Side-chain recognition between a nanobody and an initiation factor 2B family protein

The target is a Bacillus protein of the initiation factor 2B subunit 1/2 family, possibly a single domain of it: MNIQPTFSQSVEWKDNYIQLLNQQALPERTEYLKLTSIEEVYDSIVTLKVTEERDIRVTAAFGLALAALAYPACDLEEWRAQLKADRDYLEKSNPTVNKLSSCLDRMMQSITDAKTINEAKTDLIHEAIKIQIQEENE

The starting binder is a nanobody, numbered sequentially along its chain: QVQLVESGGGLVRTGGSLRLSCAASGSTFSIVATKWYRQAPGLQREWIATIFINEFRLYASSVEGRFTGSRENEETVYLYLNNLEPEDTAVYYCEVLVWGSLYSYWGQGTQVTVSS

Every structure and binding outcome here is computed, and none has been measured.

The S27I/L102M variant's predicted grip on the target is far looser than that of the starting design, the initial baseline. In the binder, S27 of CDR1 has no stable contact, while L102 of CDR3 rests against target Q134. The variant has no reliable pose, so neither edit can be singled out.

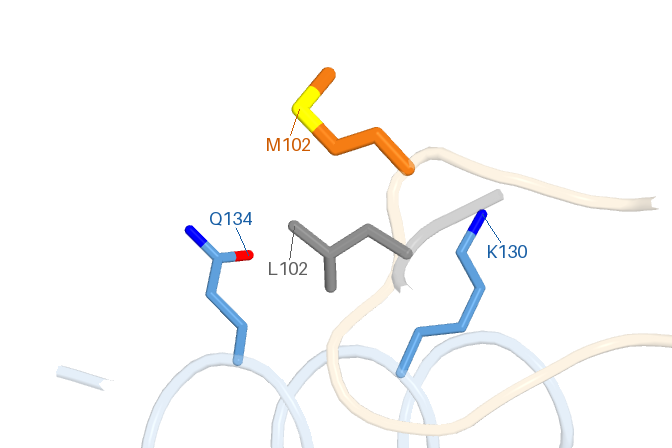
L102M overlaid on the baseline pose, with the old side chain gray, the new one orange and target K130 and Q134 blue. Throughout, dashed lines are the polar contacts of just the one model drawn; the text follows the consensus of the predictions, so the two can differ.

For predicted binding, K35R is very harmful. K35 in CDR1 lies against target T122 and H126 and forms a salt bridge with D123. Arginine keeps the charge, yet no credible complex emerges, suggesting that its broader guanidinium group fits poorly here.

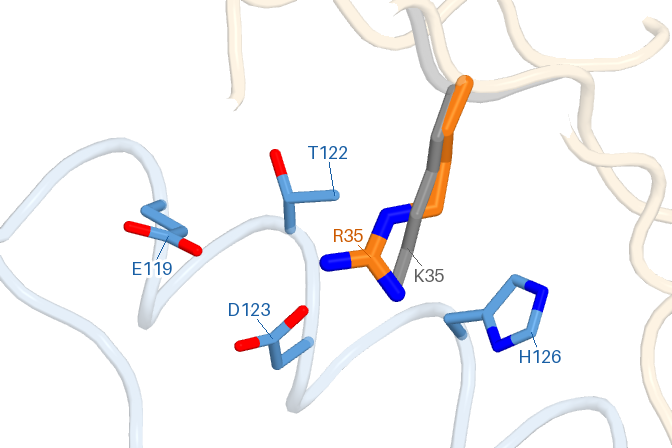
K35R overlaid on the baseline pose near target T122, D123 and H126.

Pairing K35R with S104A greatly hurts predicted binding. S104 in CDR3 only grazes target H126. The pose is again uncertain, and the arginine alone could account for that.

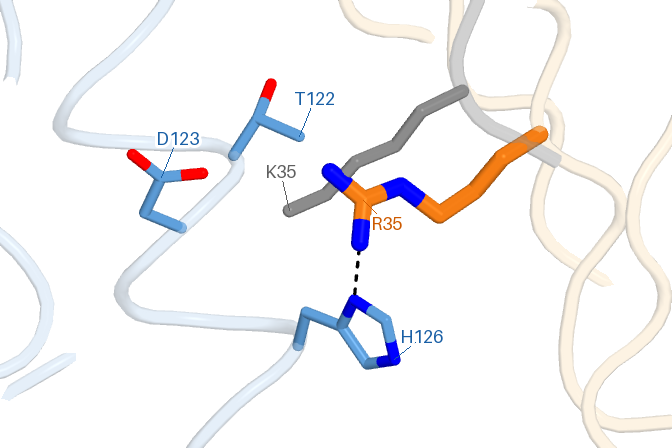
K35R beside target T122, D123 and H126.

Once T50Y and V98F are introduced, the predicted interaction stays about the same, and neither is kept. T50 in CDR2 packs against and hydrogen-bonds to target T122. Tyrosine retains the packing and reaches H126, where it forms a hydrogen bond instead. Residue 98 in CDR3 skims target I133 either way. Gains and losses nearby may cancel: binder F52, for example, trades target I125 for W13.

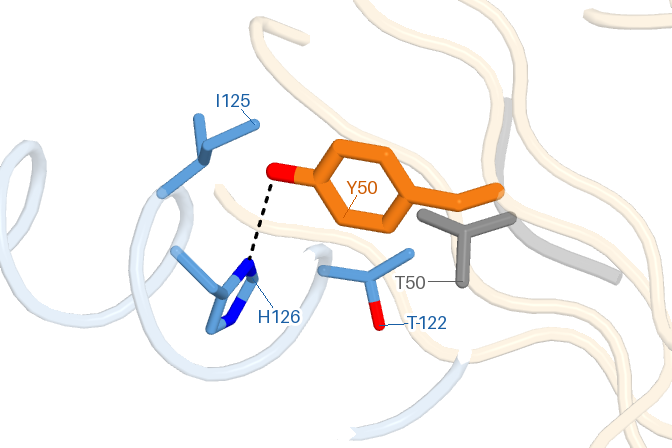
T50Y beside target T122, I125 and H126.

Variant A33D/I53K shows a gain in predicted affinity and becomes the baseline. A33 in CDR1 scarcely reaches target H126, whereas aspartate packs against it and forms a hydrogen bond. Residue 53 in CDR2 has no lasting contact in either form. Better engagement of the histidine is a plausible cause, though the edits are not separated.

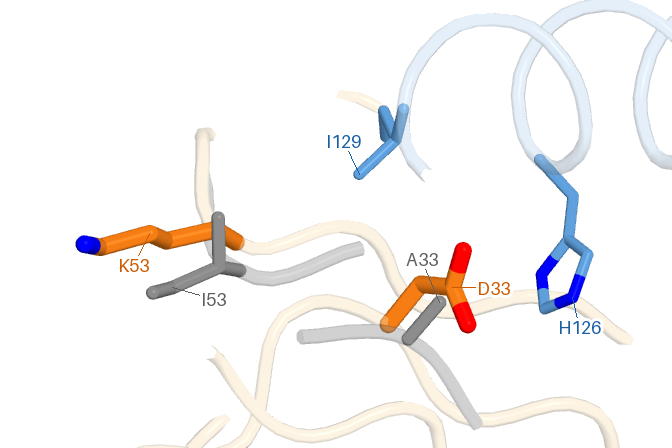
A33D and I53K, with target H126 and I129.

The T50E/F56Y variant's modelled hold is much weaker than the baseline's, with no dependable pose. F56 in CDR2 sits against target L69 and I125, a nonpolar patch that may not suit tyrosine's hydroxyl. Glutamate at 50 may also bring negative charge too near target D123.

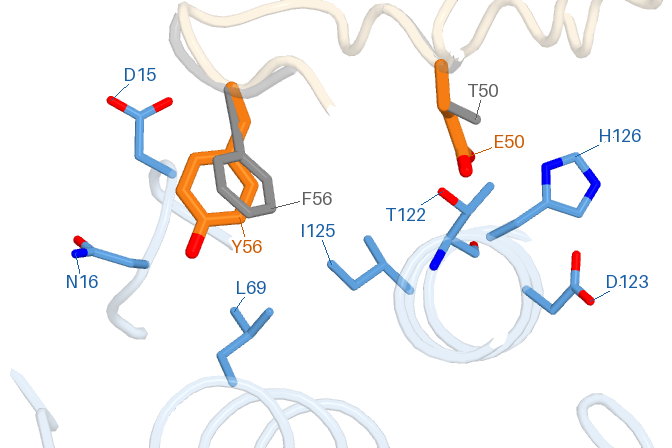
F56Y and T50E overlaid on the baseline pose near target L69, T122, D123 and I125.

For predicted binding, F56Y with W99R is severely damaging. W99 in CDR3 leans on target I133 and E136, and arginine replaces its ring with a charged chain. No pose is trustworthy. Both tyrosine-56 variants fare badly, which casts suspicion on that edit without isolating it.

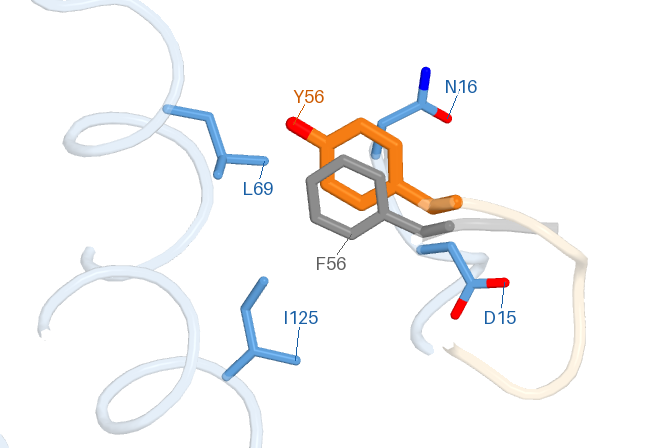
F56Y beside target D15, L69 and I125.

The CDR2 pair L58T/Y59E sharply reduces predicted binding and leaves the pose unresolved. L58 covers target K121 and T122, which a shorter, more polar threonine may do poorly. Y59 hydrogen-bonds to target N118 through its backbone, so any harm from glutamate would probably be indirect.

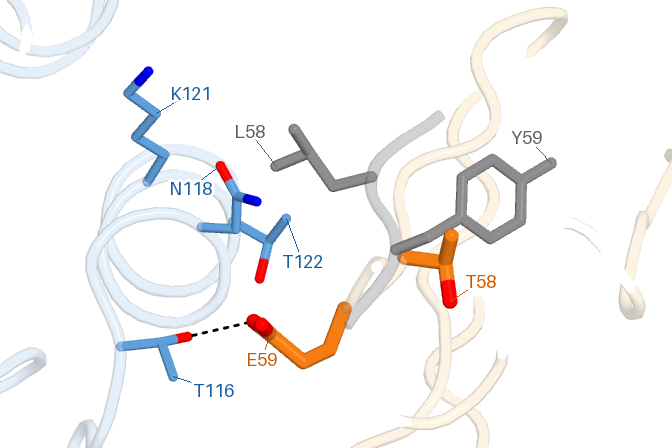
L58T and Y59E near target N118, K121 and T122.

Once L97Y and L102A enter CDR3, the modelled interaction weakens drastically. L97 nestles among target H126, I129, K130 and I133, and L102 meets Q134. Tyrosine may crowd the first site while alanine underfills the second, but there is no reliable pose to check.

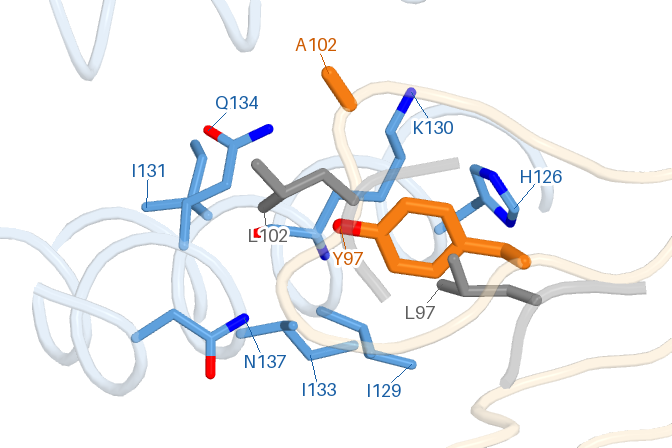
L97Y and L102A overlaid on the baseline pose near target H126, I129, K130, I133 and Q134.

Variant F56L gains predicted affinity and is carried forward. Leucine keeps target L69, gives up I125, and now packs against D15 and hydrogen-bonds to it through the backbone. Binder N54 also gains a backbone hydrogen bond to D15, and binder T28 one to target I3. The smaller nonpolar side chain seems to let CDR2 settle against the D15 loop.

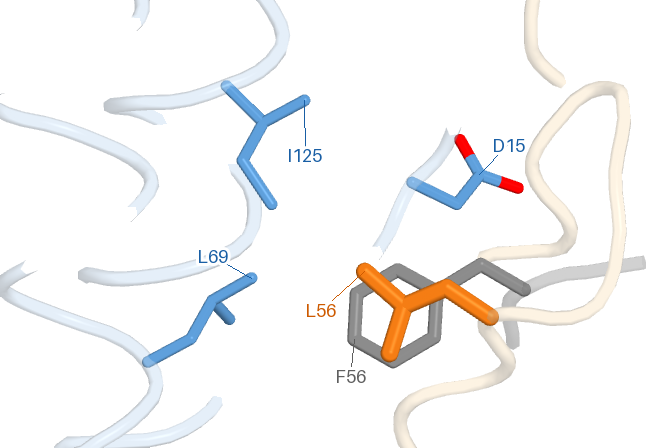
F56L beside target D15, L69 and I125.

The F29L/T50V variant's predicted grip is far looser. In CDR1, F29 brushes target N2 and I3, while leucine makes no stable contact, and the T28 bond to I3 disappears. Valine mimics threonine's shape and still touches target T122, but has no hydroxyl to hydrogen-bond with it, a plausible cost.

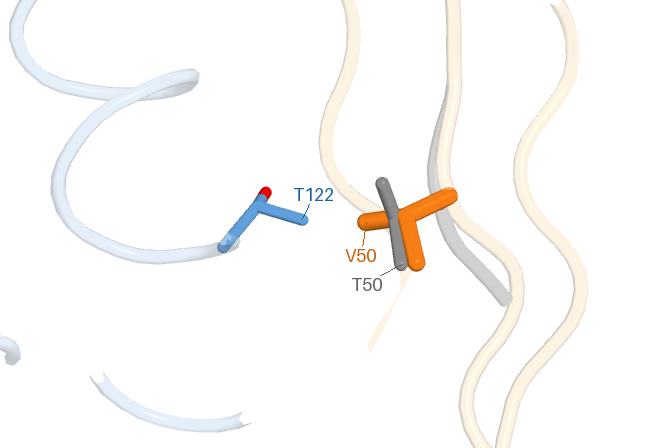
T50V beside target T122.

For computed binding, T28N with S101V is strongly unfavorable. Asparagine loses the backbone pairing with target I3, while residue 101 in CDR3 still just grazes I133. Binder N54 and L56 also lose their backbone bonds to target D15, which may matter more, although the link to either edit is unclear.

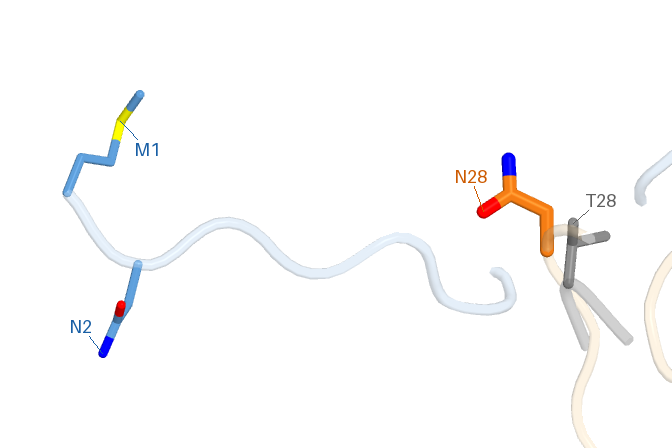
T28N near target M1 and N2.

Combining Y59I with L97I hurts predicted binding. Residue 59 keeps its backbone bond to target N118, and residue 97 still touches H126, I129 and K130. The T28 bond to I3 is lost, but the contacts otherwise explain little.

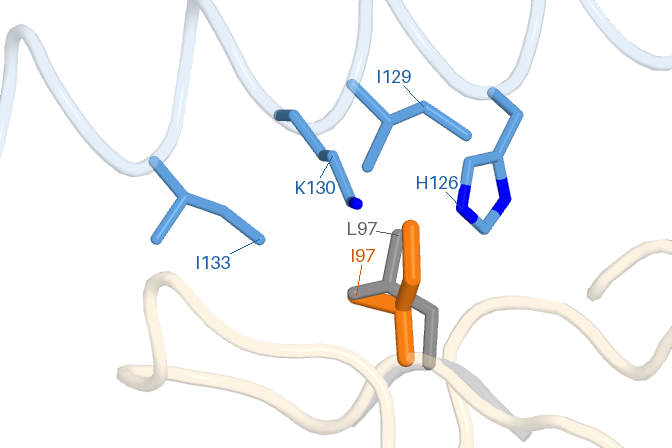
L97I among target H126, I129, K130 and I133.

Once F29L and S104T are introduced, the predicted interaction strengthens, giving a new baseline. L29 again lacks a stable contact, T104 skims target H126 as serine does, and binder W99 picks up target Q9. These small shifts do not clearly explain the gain. The T28 bond to I3 is lost here too, so it appears dispensable, and T50V becomes the likelier culprit in the F29L/T50V variant.

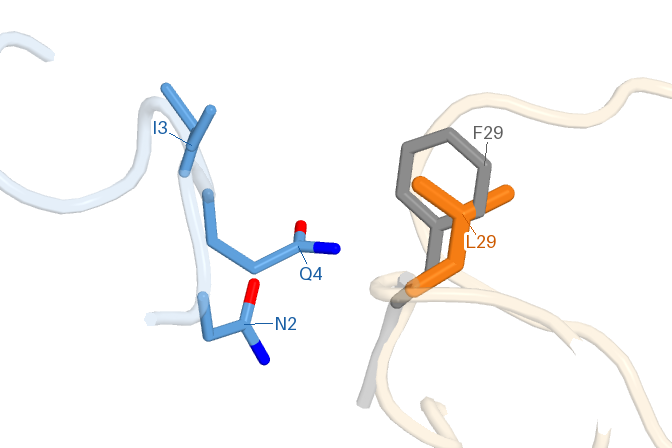
F29L near target N2, I3 and Q4.

Variant L97I, now on its own, shows a loss in predicted affinity. Isoleucine keeps target H126, I129 and K130 but misses I133, while binder W47 loses target T122 and W99 loses Q9. Branching closer to the backbone probably suits this helical surface less well than leucine's shape.

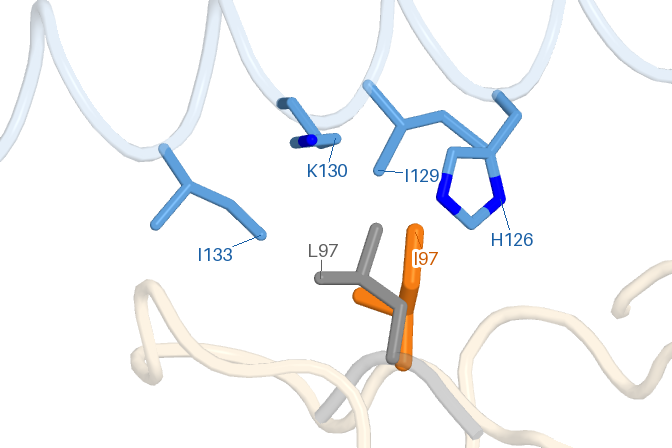
L97I beside target H126, I129, K130 and I133.

The G100R variant's predicted hold is much weaker. Like glycine, arginine hardly meets target I133 and N137, but its CDR3 neighbors suffer: W99 loses target Q132 and L102 loses I133. Glycine may permit a loop shape that arginine disfavors.

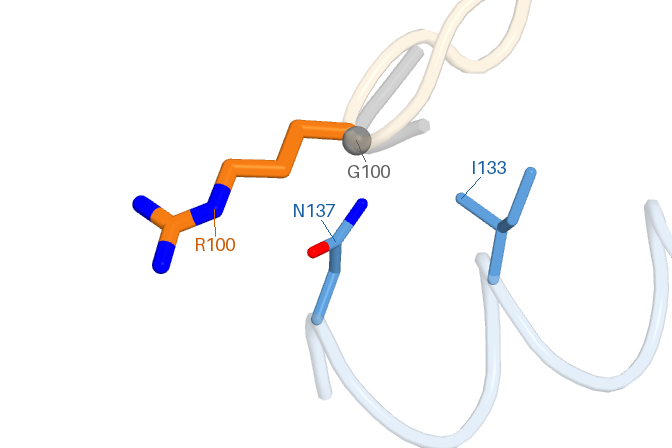
G100R near target I133 and N137.

For modelled binding, L58Y with S101T is very harmful. Tyrosine keeps target K121 and T122 and adds I125, while residue 101 remains marginal. However, binder L56 loses target L69, K35 loses T122 and W99 loses Q9. The larger ring may gain its contact by unsettling the surrounding fit.

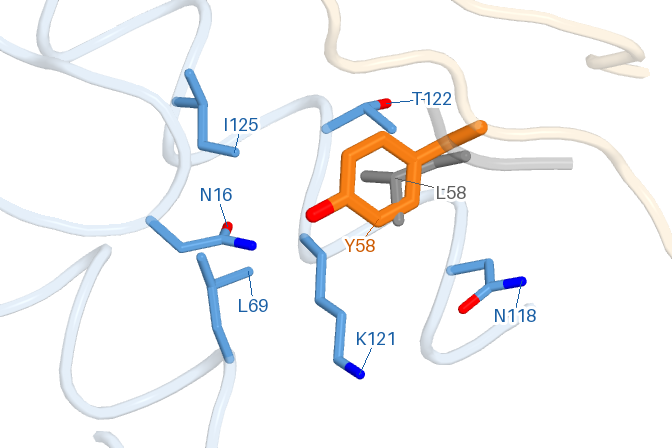
L58Y among target L69, K121, T122 and I125.

The pair D33I/W99Q helps predicted binding and is kept. Isoleucine exchanges aspartate's hydrogen bond to target H126 for packing on H126 and I129, and binder K35 now hydrogen-bonds to that histidine. Glutamine gives up tryptophan's contacts with target Q9, Q132, I133 and E136, while binder L102 gains K130. Better packing on the helix may outweigh the lost ring, but neither edit is tested alone.

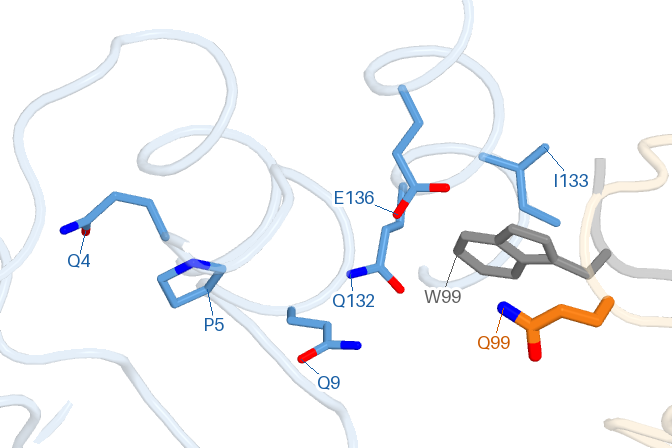
W99Q near target Q9, Q132, I133 and E136.

This variant is the best overall, with a confidently modelled interface and predicted binding far better than at the start. It carries F29L, A33I, I53K, F56L, W99Q and S104T: QVQLVESGGGLVRTGGSLRLSCAASGSTLSIVITKWYRQAPGLQREWIATIFKNELRLYASSVEGRFTGSRENEETVYLYLNNLEPEDTAVYYCEVLVQGSLYTYWGQGTQVTVSS

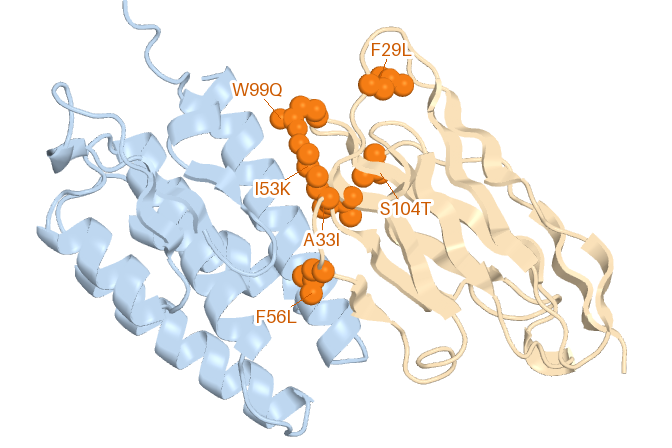
The final complex, with the target pale blue, the binder pale orange and side chains that differ from the start as orange spheres.

The predictions favor a binder that covers the target's helical face from N118 to Q134 and reaches the neighboring D15 loop. Nonpolar binder residues do much of this: V32 and I33 at target I129, F52 at I125, framework W47 at N118 and E119, L58 at N118 and K121, and L102 at K130, I133 and Q134. Binder position 35 favors lysine beside target T122 and H126. Position 50 seems to need an uncharged hydrogen-bonding side chain, threonine or possibly tyrosine. Leucine at 56 meets target L69 and accompanies backbone bonds from binder residues 54 to 56 to D15. In CDR3, the predictions prefer leucine at 97 and glycine at 100, while tryptophan at 99 is not essential.

The clearest edits to avoid are K35R, G100R and L97I, each predicted to weaken binding alone. Tyrosine at 56 or 58 and valine or glutamate at 50 are suspect, though seen only in pairs. Shape appears to matter enough on this surface that even a conservative substitution can be costly.